Side-chain swaps in a minibinder against an acetyltransferase-like enzyme

The starting design is a 64-residue, three-helix minibinder set against an acetyltransferase-like isoleucine patch superfamily enzyme from Pseudomonadota. All structures and binding effects here are computed, not measured, and may be mistaken.

Target (possibly one domain of the enzyme): MIKRVLAAASIGLPWPLRRALLNRFCGARIHPTARIGMSIVMCDELELGPHARVGHLTLVKGLRRLALGEHAILGSLNWVSGFPQGLDDSPHFRDATGRLPALIIGRHAAVTSRHIIDCTDTVTIGEYATLAGYRTQILTHSVSIRESRQRCAPVSIGAYCFVGTGSILLPGAALPDYSVLAAGAVLNRGLSAPHMLYGGCPAKALQELPEDLPYFTREEGYIV

Starting binder: MSPFTAYFILVLENFLNAPDSYNRPDTEEDDRKAEEFLKEFEELIKNGELTFESYVKLGLKYAR

Co-folded model of the target and the binder:
């Protein structure tokens, strides 16, 4: 599509021109206070709320939707990709009727730097959540060995979560609101208890967390 | 100069200016340039004159 080519080529324009072109011709809804650094963002629907930021040297491709809430951050050097929808002759994911290649980052949430995020299905990061550190991998698709075919499932990170460095989240993973995923953990399923420290491979409940911790009650995403 | 060289210059200048434009609010001049840029870009589309070369020339005109 010409829109994806324009979005990629727009990286050479000074930001005010780039934002105007993206909004006018590329299906974007970018607030005037939002910023995209020297990053390539190719998606069908782009929404950046007030003060939302995409850093530098981040690649976004193959997504239907990228949405950042107010003060949300998608940092630098991230690799965000998905398997596009609407490839009429593709055999992949034909029976996955609910599949949506999307990355949704809630207000005041932060994805730091150097992560790999597979958005073949939807990745949702709740408000005030932090994907911290480096080298976390989020996967929303895999090969079913039993069926010899690709399968997908969304991944969700709840509100006010803290995901430690070097974690792995697999298709269908869900980290409940107000929870911490310990560094290096492998989360392979949906978990339900909030206010919990989870860790290990596979991740399991390690310790209940007090509801009134300052991290869980802060009003700004920024951490001093 | 070739359109590819012109594009490289456009990207390089934007890269060199990125810390300033990334961190400051838009000004009235920024808004004016963006509106003028869009108007000329739409004209290129209407007239069937939008090419990689004309796009890069237009970007360079408003980047300086």
């Amino acid at each position: 599509m010409i829109k994806r080519v324009l979005a990629a080529a727009s990286i050479g324009l000074p930001w005010p021109l780039r934002r105007a072109l993206l909004n006018r011709f590329c299906g974007a809804r970018i607030h005037p206070t939002a910023r995209i650094g020297m990053s390539i963002v190719m998606c069908d629907e782009l929404e950046l709320g007030p003060h939302a930021r995409v850093g530098h040297l981040t690649l976004v491709k193959g997504l239907r939707r990228l949405a950042l809430g107010e003060h949300a951050i998608l940092g630098s050097l991230n690799w965000v990709s998905g398997f596009p929808q609407g490839l009429d002759d593709s055999p992949h994911f034909r029976d996955a009727t609910g599949r949506l290649p999307a990355l949704i980052i809630g207000r005041h949430a932060a994805v730091t730097s150097r992560h790999i995020i597979d958005c073949t299905d939807t990745v949702t990061i709740g408000e005030y959540a932090t994907l911290a550190g480096y080298r976390t991998q989020i996967l929303t698709h895999s090969v079913s060995i039993r069926e010899s075919r690709q399968r997908c499932a969304p991944v969700s990170i709840g509100a006010y979560c803290f995901v430690g460095t070097g974690s792995i989240l697999l298709p269908g993973a869900a980290l409940p609101d107000y929870s911490v995923l310990a560094a290096g953990a492998v989360l392979n399923r949906g978990l339900s208890a909030p206010h919990m420290l989870y860790g290990g491979c596979p991740a399991k409940a390690l310790q209940e967390l007090p509801e009134d911790l300052p991290y869980f009650t802060r009003e700004e995403g920024y951490i001093v | 100069m070739s359109p590819f060289t012109a594009y490289f210059i456009l990207v390089l200048e934007n890269f060199l200016n990125a810390p300033d434009s990334y961190n400051r609010p838009d000004t009235e001049e920024d808004d004016r340039k963006a509106e003028e840029f869009l108007k000329e870009f739409e004209e290129l589309i209407k007239n069937g004159e939008l090419t990689f070369e004309s796009y890069v020339k237009l970007g360079l005109k408003y980047a300086r």

Binder helix 1 runs past target Ala9 to Leu13 and reaches the target loops carrying Arg35 to Met38 and Arg53 to His56. Helix 2 covers a greasy helical face made of target Leu17, Leu21 and Phe25, with target Arg19 and Arg24 at its rim. Helix 3 adds contacts through binder Tyr55 and Tyr62. Every swap below is in the binder and is made on the current lead, initially this design.

1. Tyr7Phe/Phe41Gln changes a tyrosine that hydrogen-bonds to the backbone of target Ala9 and a phenylalanine nestled among target Leu6, Leu21 and Phe25. Modeling suggests that the binder loses a great deal of affinity, so the start remains the lead. No reliable bound arrangement emerges. A polar amide in that greasy cluster is the likely problem, though the pair doesn't isolate it.

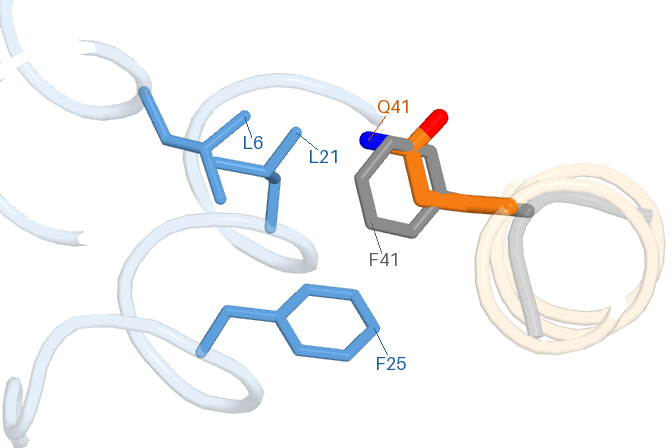
Phe41Gln, with the old side chain in gray, the new one in orange, and target Leu6, Leu21 and Phe25 in blue. Throughout, dashed lines are the polar contacts of just the one model drawn; the text goes by what most predictions agree on, which may be fewer bonds.

2. Tyr7Phe/Glu42Arg removes the same hydroxyl and reverses the charge of a glutamate that pairs with target Arg24 and touches target Phe25. The predicted verdict is a gain, and this becomes the current lead. Phe7 rests against target Ala9, while Arg42 sits near the like-charged target Arg24. Binder Phe15 also picks up target Ile11 and Gly37. Better seating of helix 1 may outweigh the repulsion, but neither swap can take sole credit.

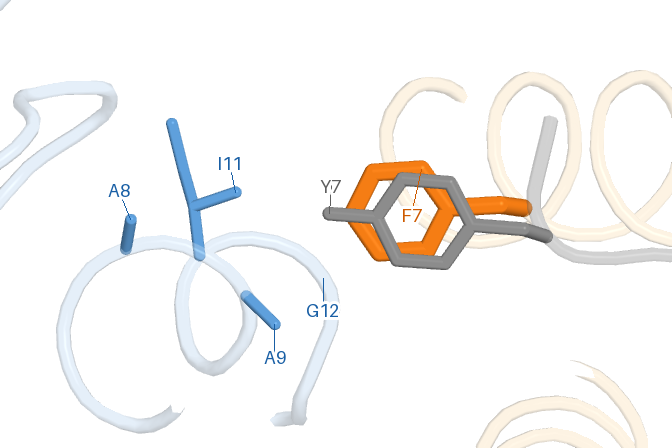
Tyr7Phe beside target Ala8, Ala9, Ile11 and Gly12.

3. Pro25Ser/Phe41Trp alters a loop proline that grazes target Arg35 and the ring facing target Leu6, Leu21 and Phe25. Against the current lead, predicted binding is far weaker, and both swaps are dropped. The variant cannot be placed with confidence. Tryptophan may be too bulky for the cluster, or losing proline may loosen the loop.

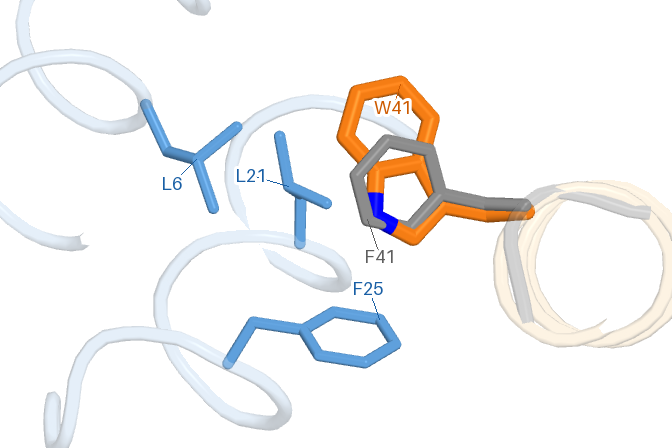
Phe41Trp with target Leu6, Leu21 and Phe25.

4. Phe15Gln replaces a ring touching target Ile11, Gly37, Met38 and His56. Modeling points to a large loss of affinity, so Phe15 stays. Glutamine keeps only target Met38, which suggests that a broad nonpolar face is needed to span these separate stretches of the target.

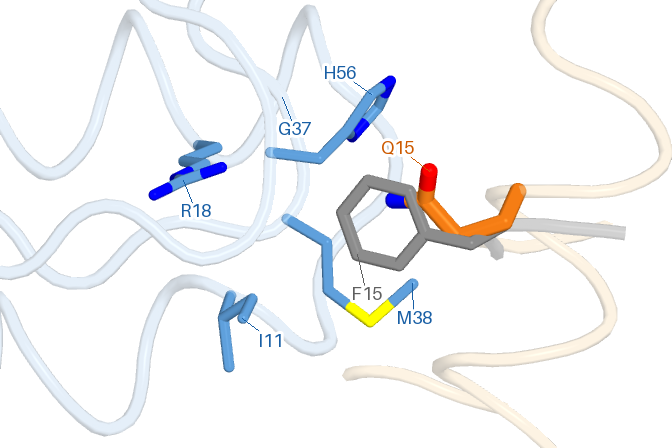
Phe15Gln among target Ile11, Gly37, Met38 and His56.

5. Ser21Tyr enlarges a residue whose only contact is a backbone hydrogen bond to target Arg35. The computed verdict is a gain, and the swap is carried forward. Tyrosine keeps that bond, lies against target Trp15, Arg35 and Ile36, and hydrogen-bonds to the Ile36 backbone. The ring probably helps by covering surface that serine leaves bare.

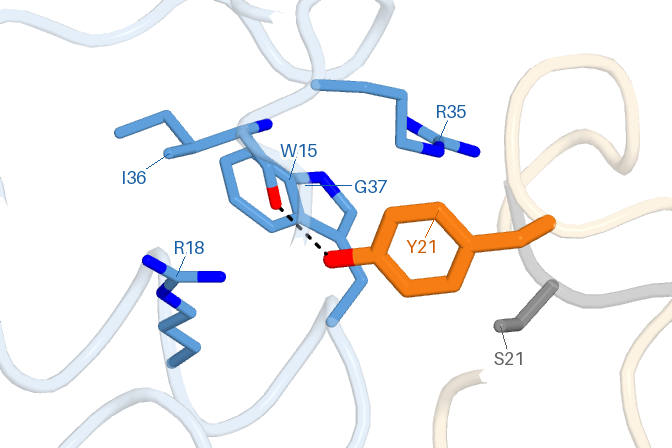
Ser21Tyr near target Trp15, Arg35 and Ile36.

6. Leu10Tyr/Ala34Tyr puts rings where leucine meets target Gly12 and alanine meets target Leu17. Compared with the current lead, expected binding is much weaker, and the pair is discarded. There is no trustworthy complex to inspect. Crowding is plausible, especially at position 34, where a methyl group lets helix 2 approach closely.

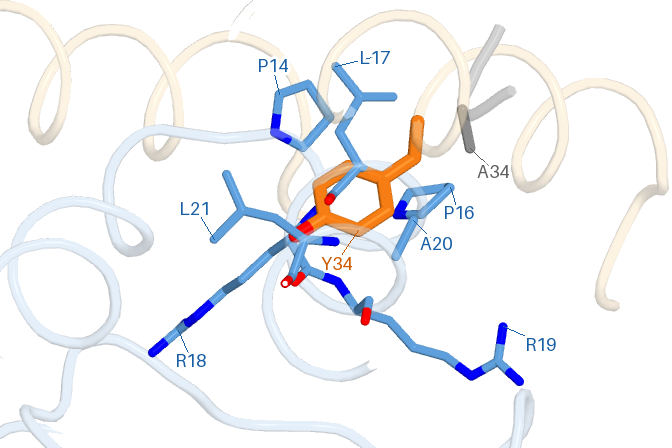
Ala34Tyr, with the variant overlaid on the earlier design's pose, near target Pro16, Leu17 and Ala20.

7. Val11Ala/Asp26Ile trims a valine touching target Ile11 and Met38 and removes a salt bridge to target Arg35. Modeling suggests that affinity falls, so the lead is unchanged. Ala11 only brushes target Gly12, Ile26 finds target Pro32, and binder Tyr22 loses its hold on target Val54 and His56. The new nonpolar contact apparently fails to repay the lost packing and charge pairing.

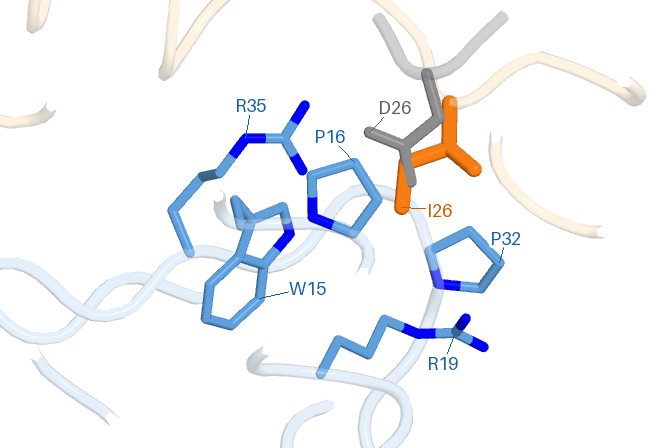
Asp26Ile with target Arg19, Pro32 and Arg35.

8. Asn14Leu/Asn23Lys replaces two hydrogen-bonding amides: Asn14 engages the backbone of target Ile11 and Leu13, and Asn23 engages target Arg53. The predicted verdict is a heavy loss, and both asparagines stay. Leu14 touches target Leu13 and Pro14, while Lys23 has no lasting partner. Leucine likely leaves target backbone groups unsatisfied, and lysine may be repelled by the arginine.

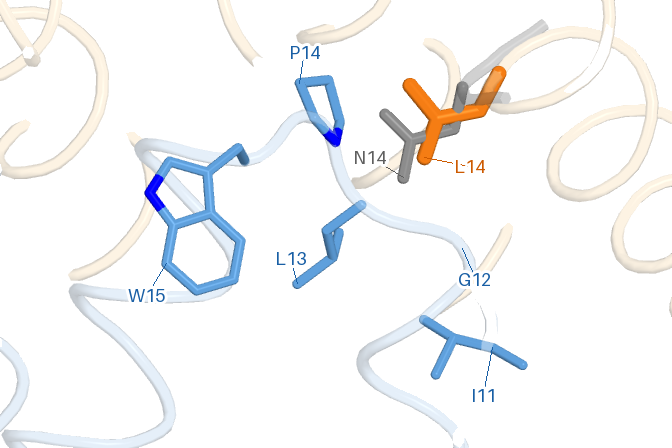
Asn14Leu along target Ile11, Gly12, Leu13 and Pro14.

9. Ala34Trp changes just the alanine against target Leu17. Relative to the current lead, modeled binding is far weaker, so alanine is kept. No convincing binding mode turns up. With the swap made alone, the case that this spot lacks room for a large ring is firmer.

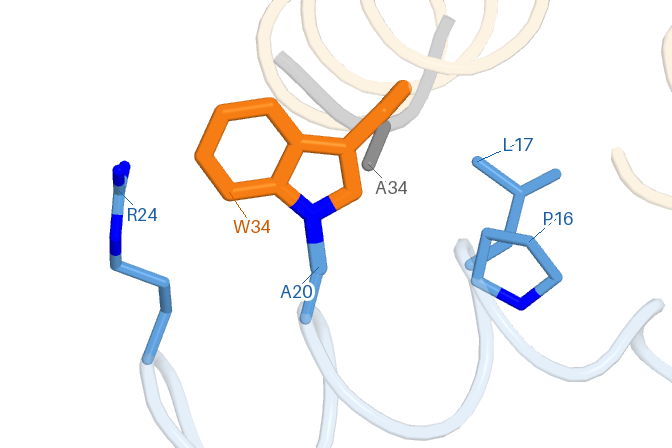
Ala34Trp beside target Pro16, Leu17, Ala20 and Arg24.

10. Phe15Ile/Ile45Asn exchanges the ring spanning target Ile11, Gly37, Met38 and His56, plus an isoleucine on target Phe25. Modeling indicates a steep drop in affinity, and neither swap is kept. Ile15 reaches only target Met38, as glutamine does, and Asn45 makes no persistent contact. Hydrophobicity alone may be insufficient at position 15, although uncovering target Phe25 could also contribute.

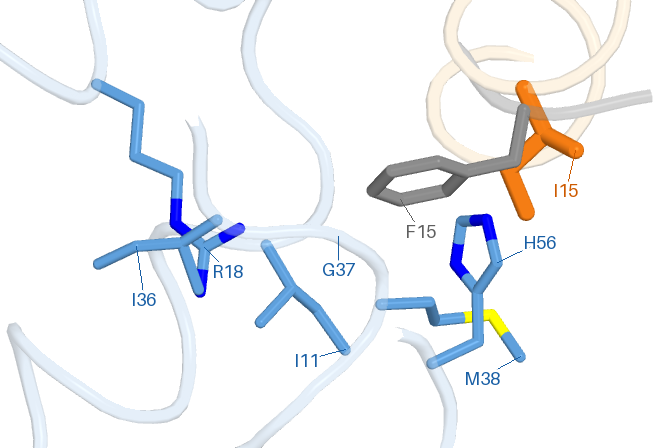
Phe15Ile among target Ile11, Gly37, Met38 and His56.

11. Tyr21Ile/Leu38Tyr takes the ring off target Trp15, Arg35 and Ile36 and enlarges a leucine lying on target Ala20, Arg24 and Phe25. The computed verdict is a large loss, leaving the lead as it is. Ile21 comes away from the target, and Tyr38 keeps target Arg24 and Phe25 but loses Ala20. New salt bridges elsewhere seem unable to make up for the lost aromatic anchor and altered fit.

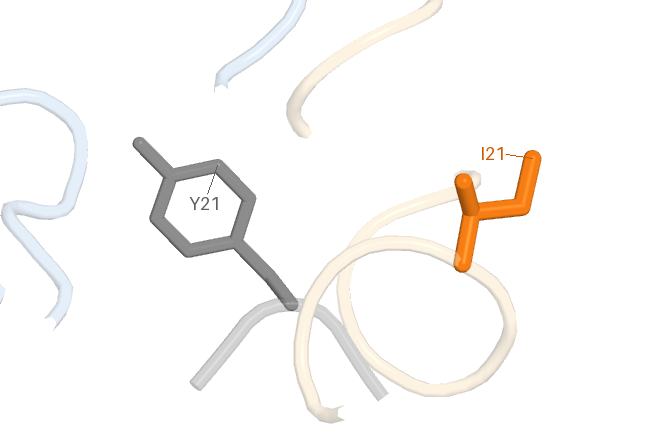
Tyr21Ile, with the old binder overlaid on the new pose and no target residue near enough to draw.

12. Val11Ile adds one carbon to the valine touching target Ile11 and Met38. Against the current lead, predicted binding is about equivalent, so valine stays. The new side chain retains target Ile11, and small gains at binder Ala18 and Ala34 accompany losses at binder Phe15. These shifts may simply cancel.

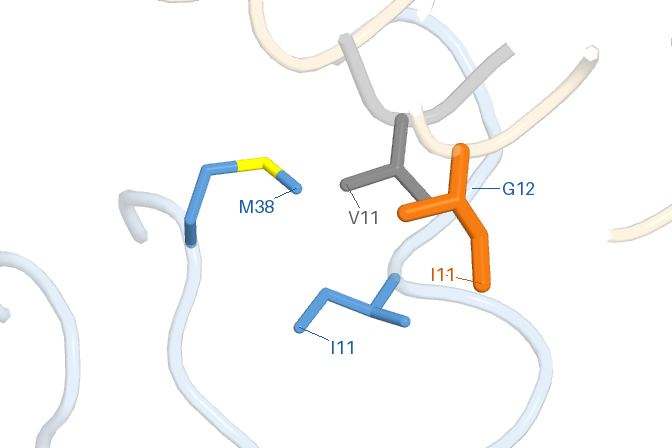
Val11Ile next to target Ile11, Gly12 and Met38.

13. Tyr21Trp/Arg42Glu widens the ring on target Trp15, Arg35 and Ile36 and returns the arginine near target Arg24 to glutamate. Modeling suggests that the binder gains affinity, making this the current lead. Trp21 covers target Trp15, Ile36, Gly37 and Met38 and keeps the backbone bond to target Arg35. Glu42 regains its salt bridge and its contact with target Phe25, while binder Asp26 and Asp31 pair with target Arg19. Wider coverage and better charge matching could both contribute.

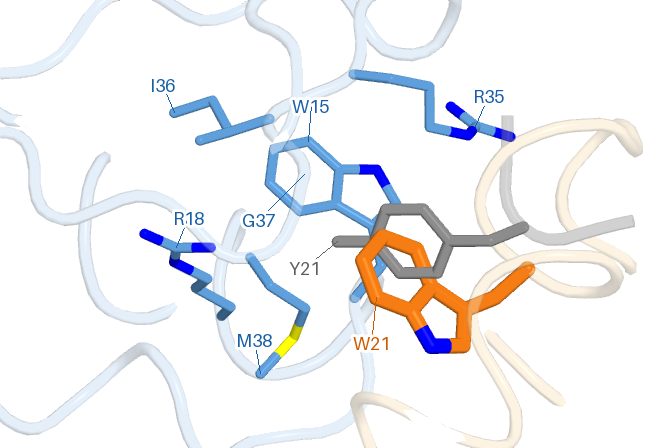
Tyr21Trp with target Trp15, Arg35, Ile36, Gly37 and Met38.

14. Asp30Ile replaces an aspartate resting against target Pro16. The predicted verdict is a major loss, so aspartate stays. Ile30 still touches that proline, so its own contacts don't explain the result. Binder Trp21, however, shifts toward target Pro14 and Pro16, giving up target Trp15, Gly37 and the bond to Arg35, which hints at an indirect cost.

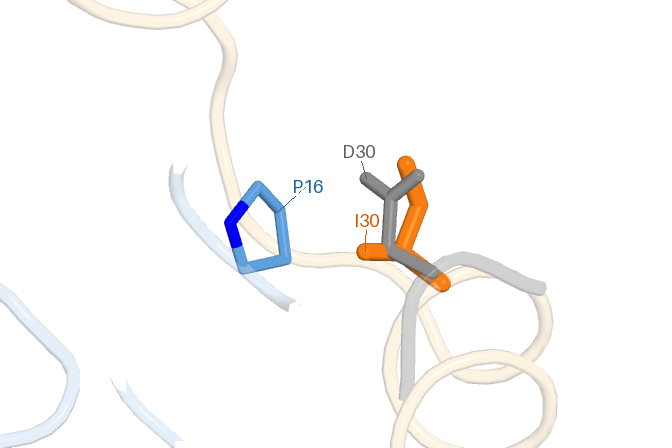
Asp30Ile beside target Pro16.

15. Leu10Tyr/Tyr22Phe changes the leucine on target Gly12 and a tyrosine that bridges target Arg35 to Gly37 with Arg53 and His56, hydrogen-bonding to the target Val54 backbone. Versus the current lead, expected binding is far weaker, and the pair is dropped. Tyr10 gains a bond to the target Gly12 backbone, but binder Asn14 loses its bond to target Ile11. Phe22 keeps target Arg35 to Gly37 and releases the other loop. The hydroxyl probably tethers that loop, though either swap could be costly.

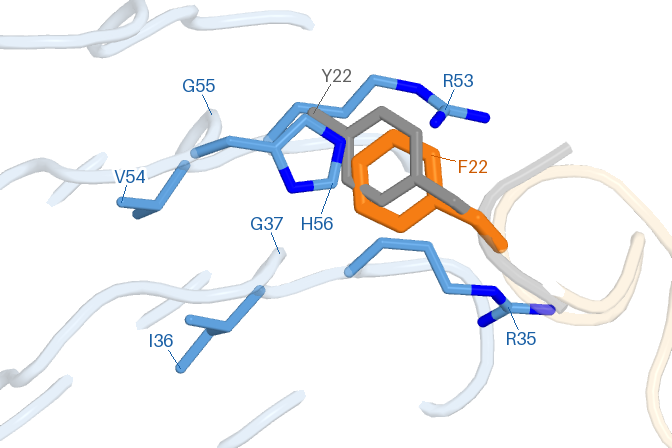
Tyr22Phe with target Arg35, Ile36, Gly37, Arg53, Val54 and His56.

The best design overall comes from trial 13 and differs from the start by Tyr7Phe/Ser21Trp, with Glu42 restored. It is predicted to bind far better than the start, with a confidently modeled interface.

Final binder: MSPFTAFFILVLENFLNAPDWYNRPDTEEDDRKAEEFLKEFEELIKNGELTFESYVKLGLKYAR

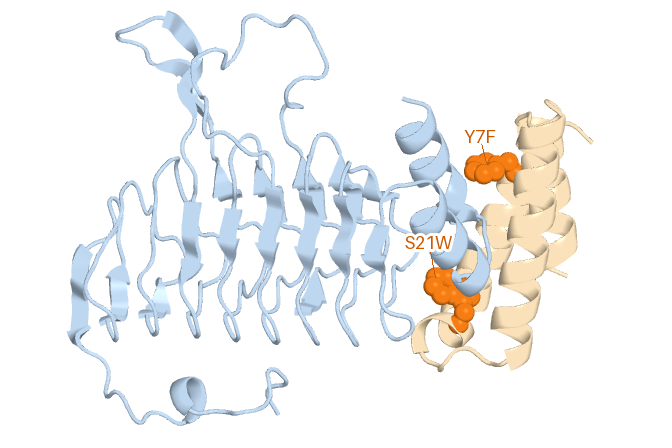
The final complex, with the target pale blue, the binder pale orange, and the changed side chains Phe7 and Trp21 as orange spheres.

The predictions favor aromatic side chains against this target's loops: phenylalanine at binder position 15, tryptophan or tyrosine at 21, and tyrosine at 22. Along the target's Ala9 to Leu13 stretch, the favored binder has Phe7, valine or isoleucine at 11, and Asn14 for backbone hydrogen bonds. On the greasy helical face, it keeps a small Ala34 and nonpolar Phe37, Leu38, Phe41 and Ile45, while its Asp26, Asp31 and Glu42 meet the target's arginines.

Single swaps argue most directly against glutamine at 15, isoleucine at 30 and a bulky ring at 34. Paired swaps also caution, less conclusively, against a polar or oversized residue at 41 and against stripping the polar groups from positions 14, 22 and 26.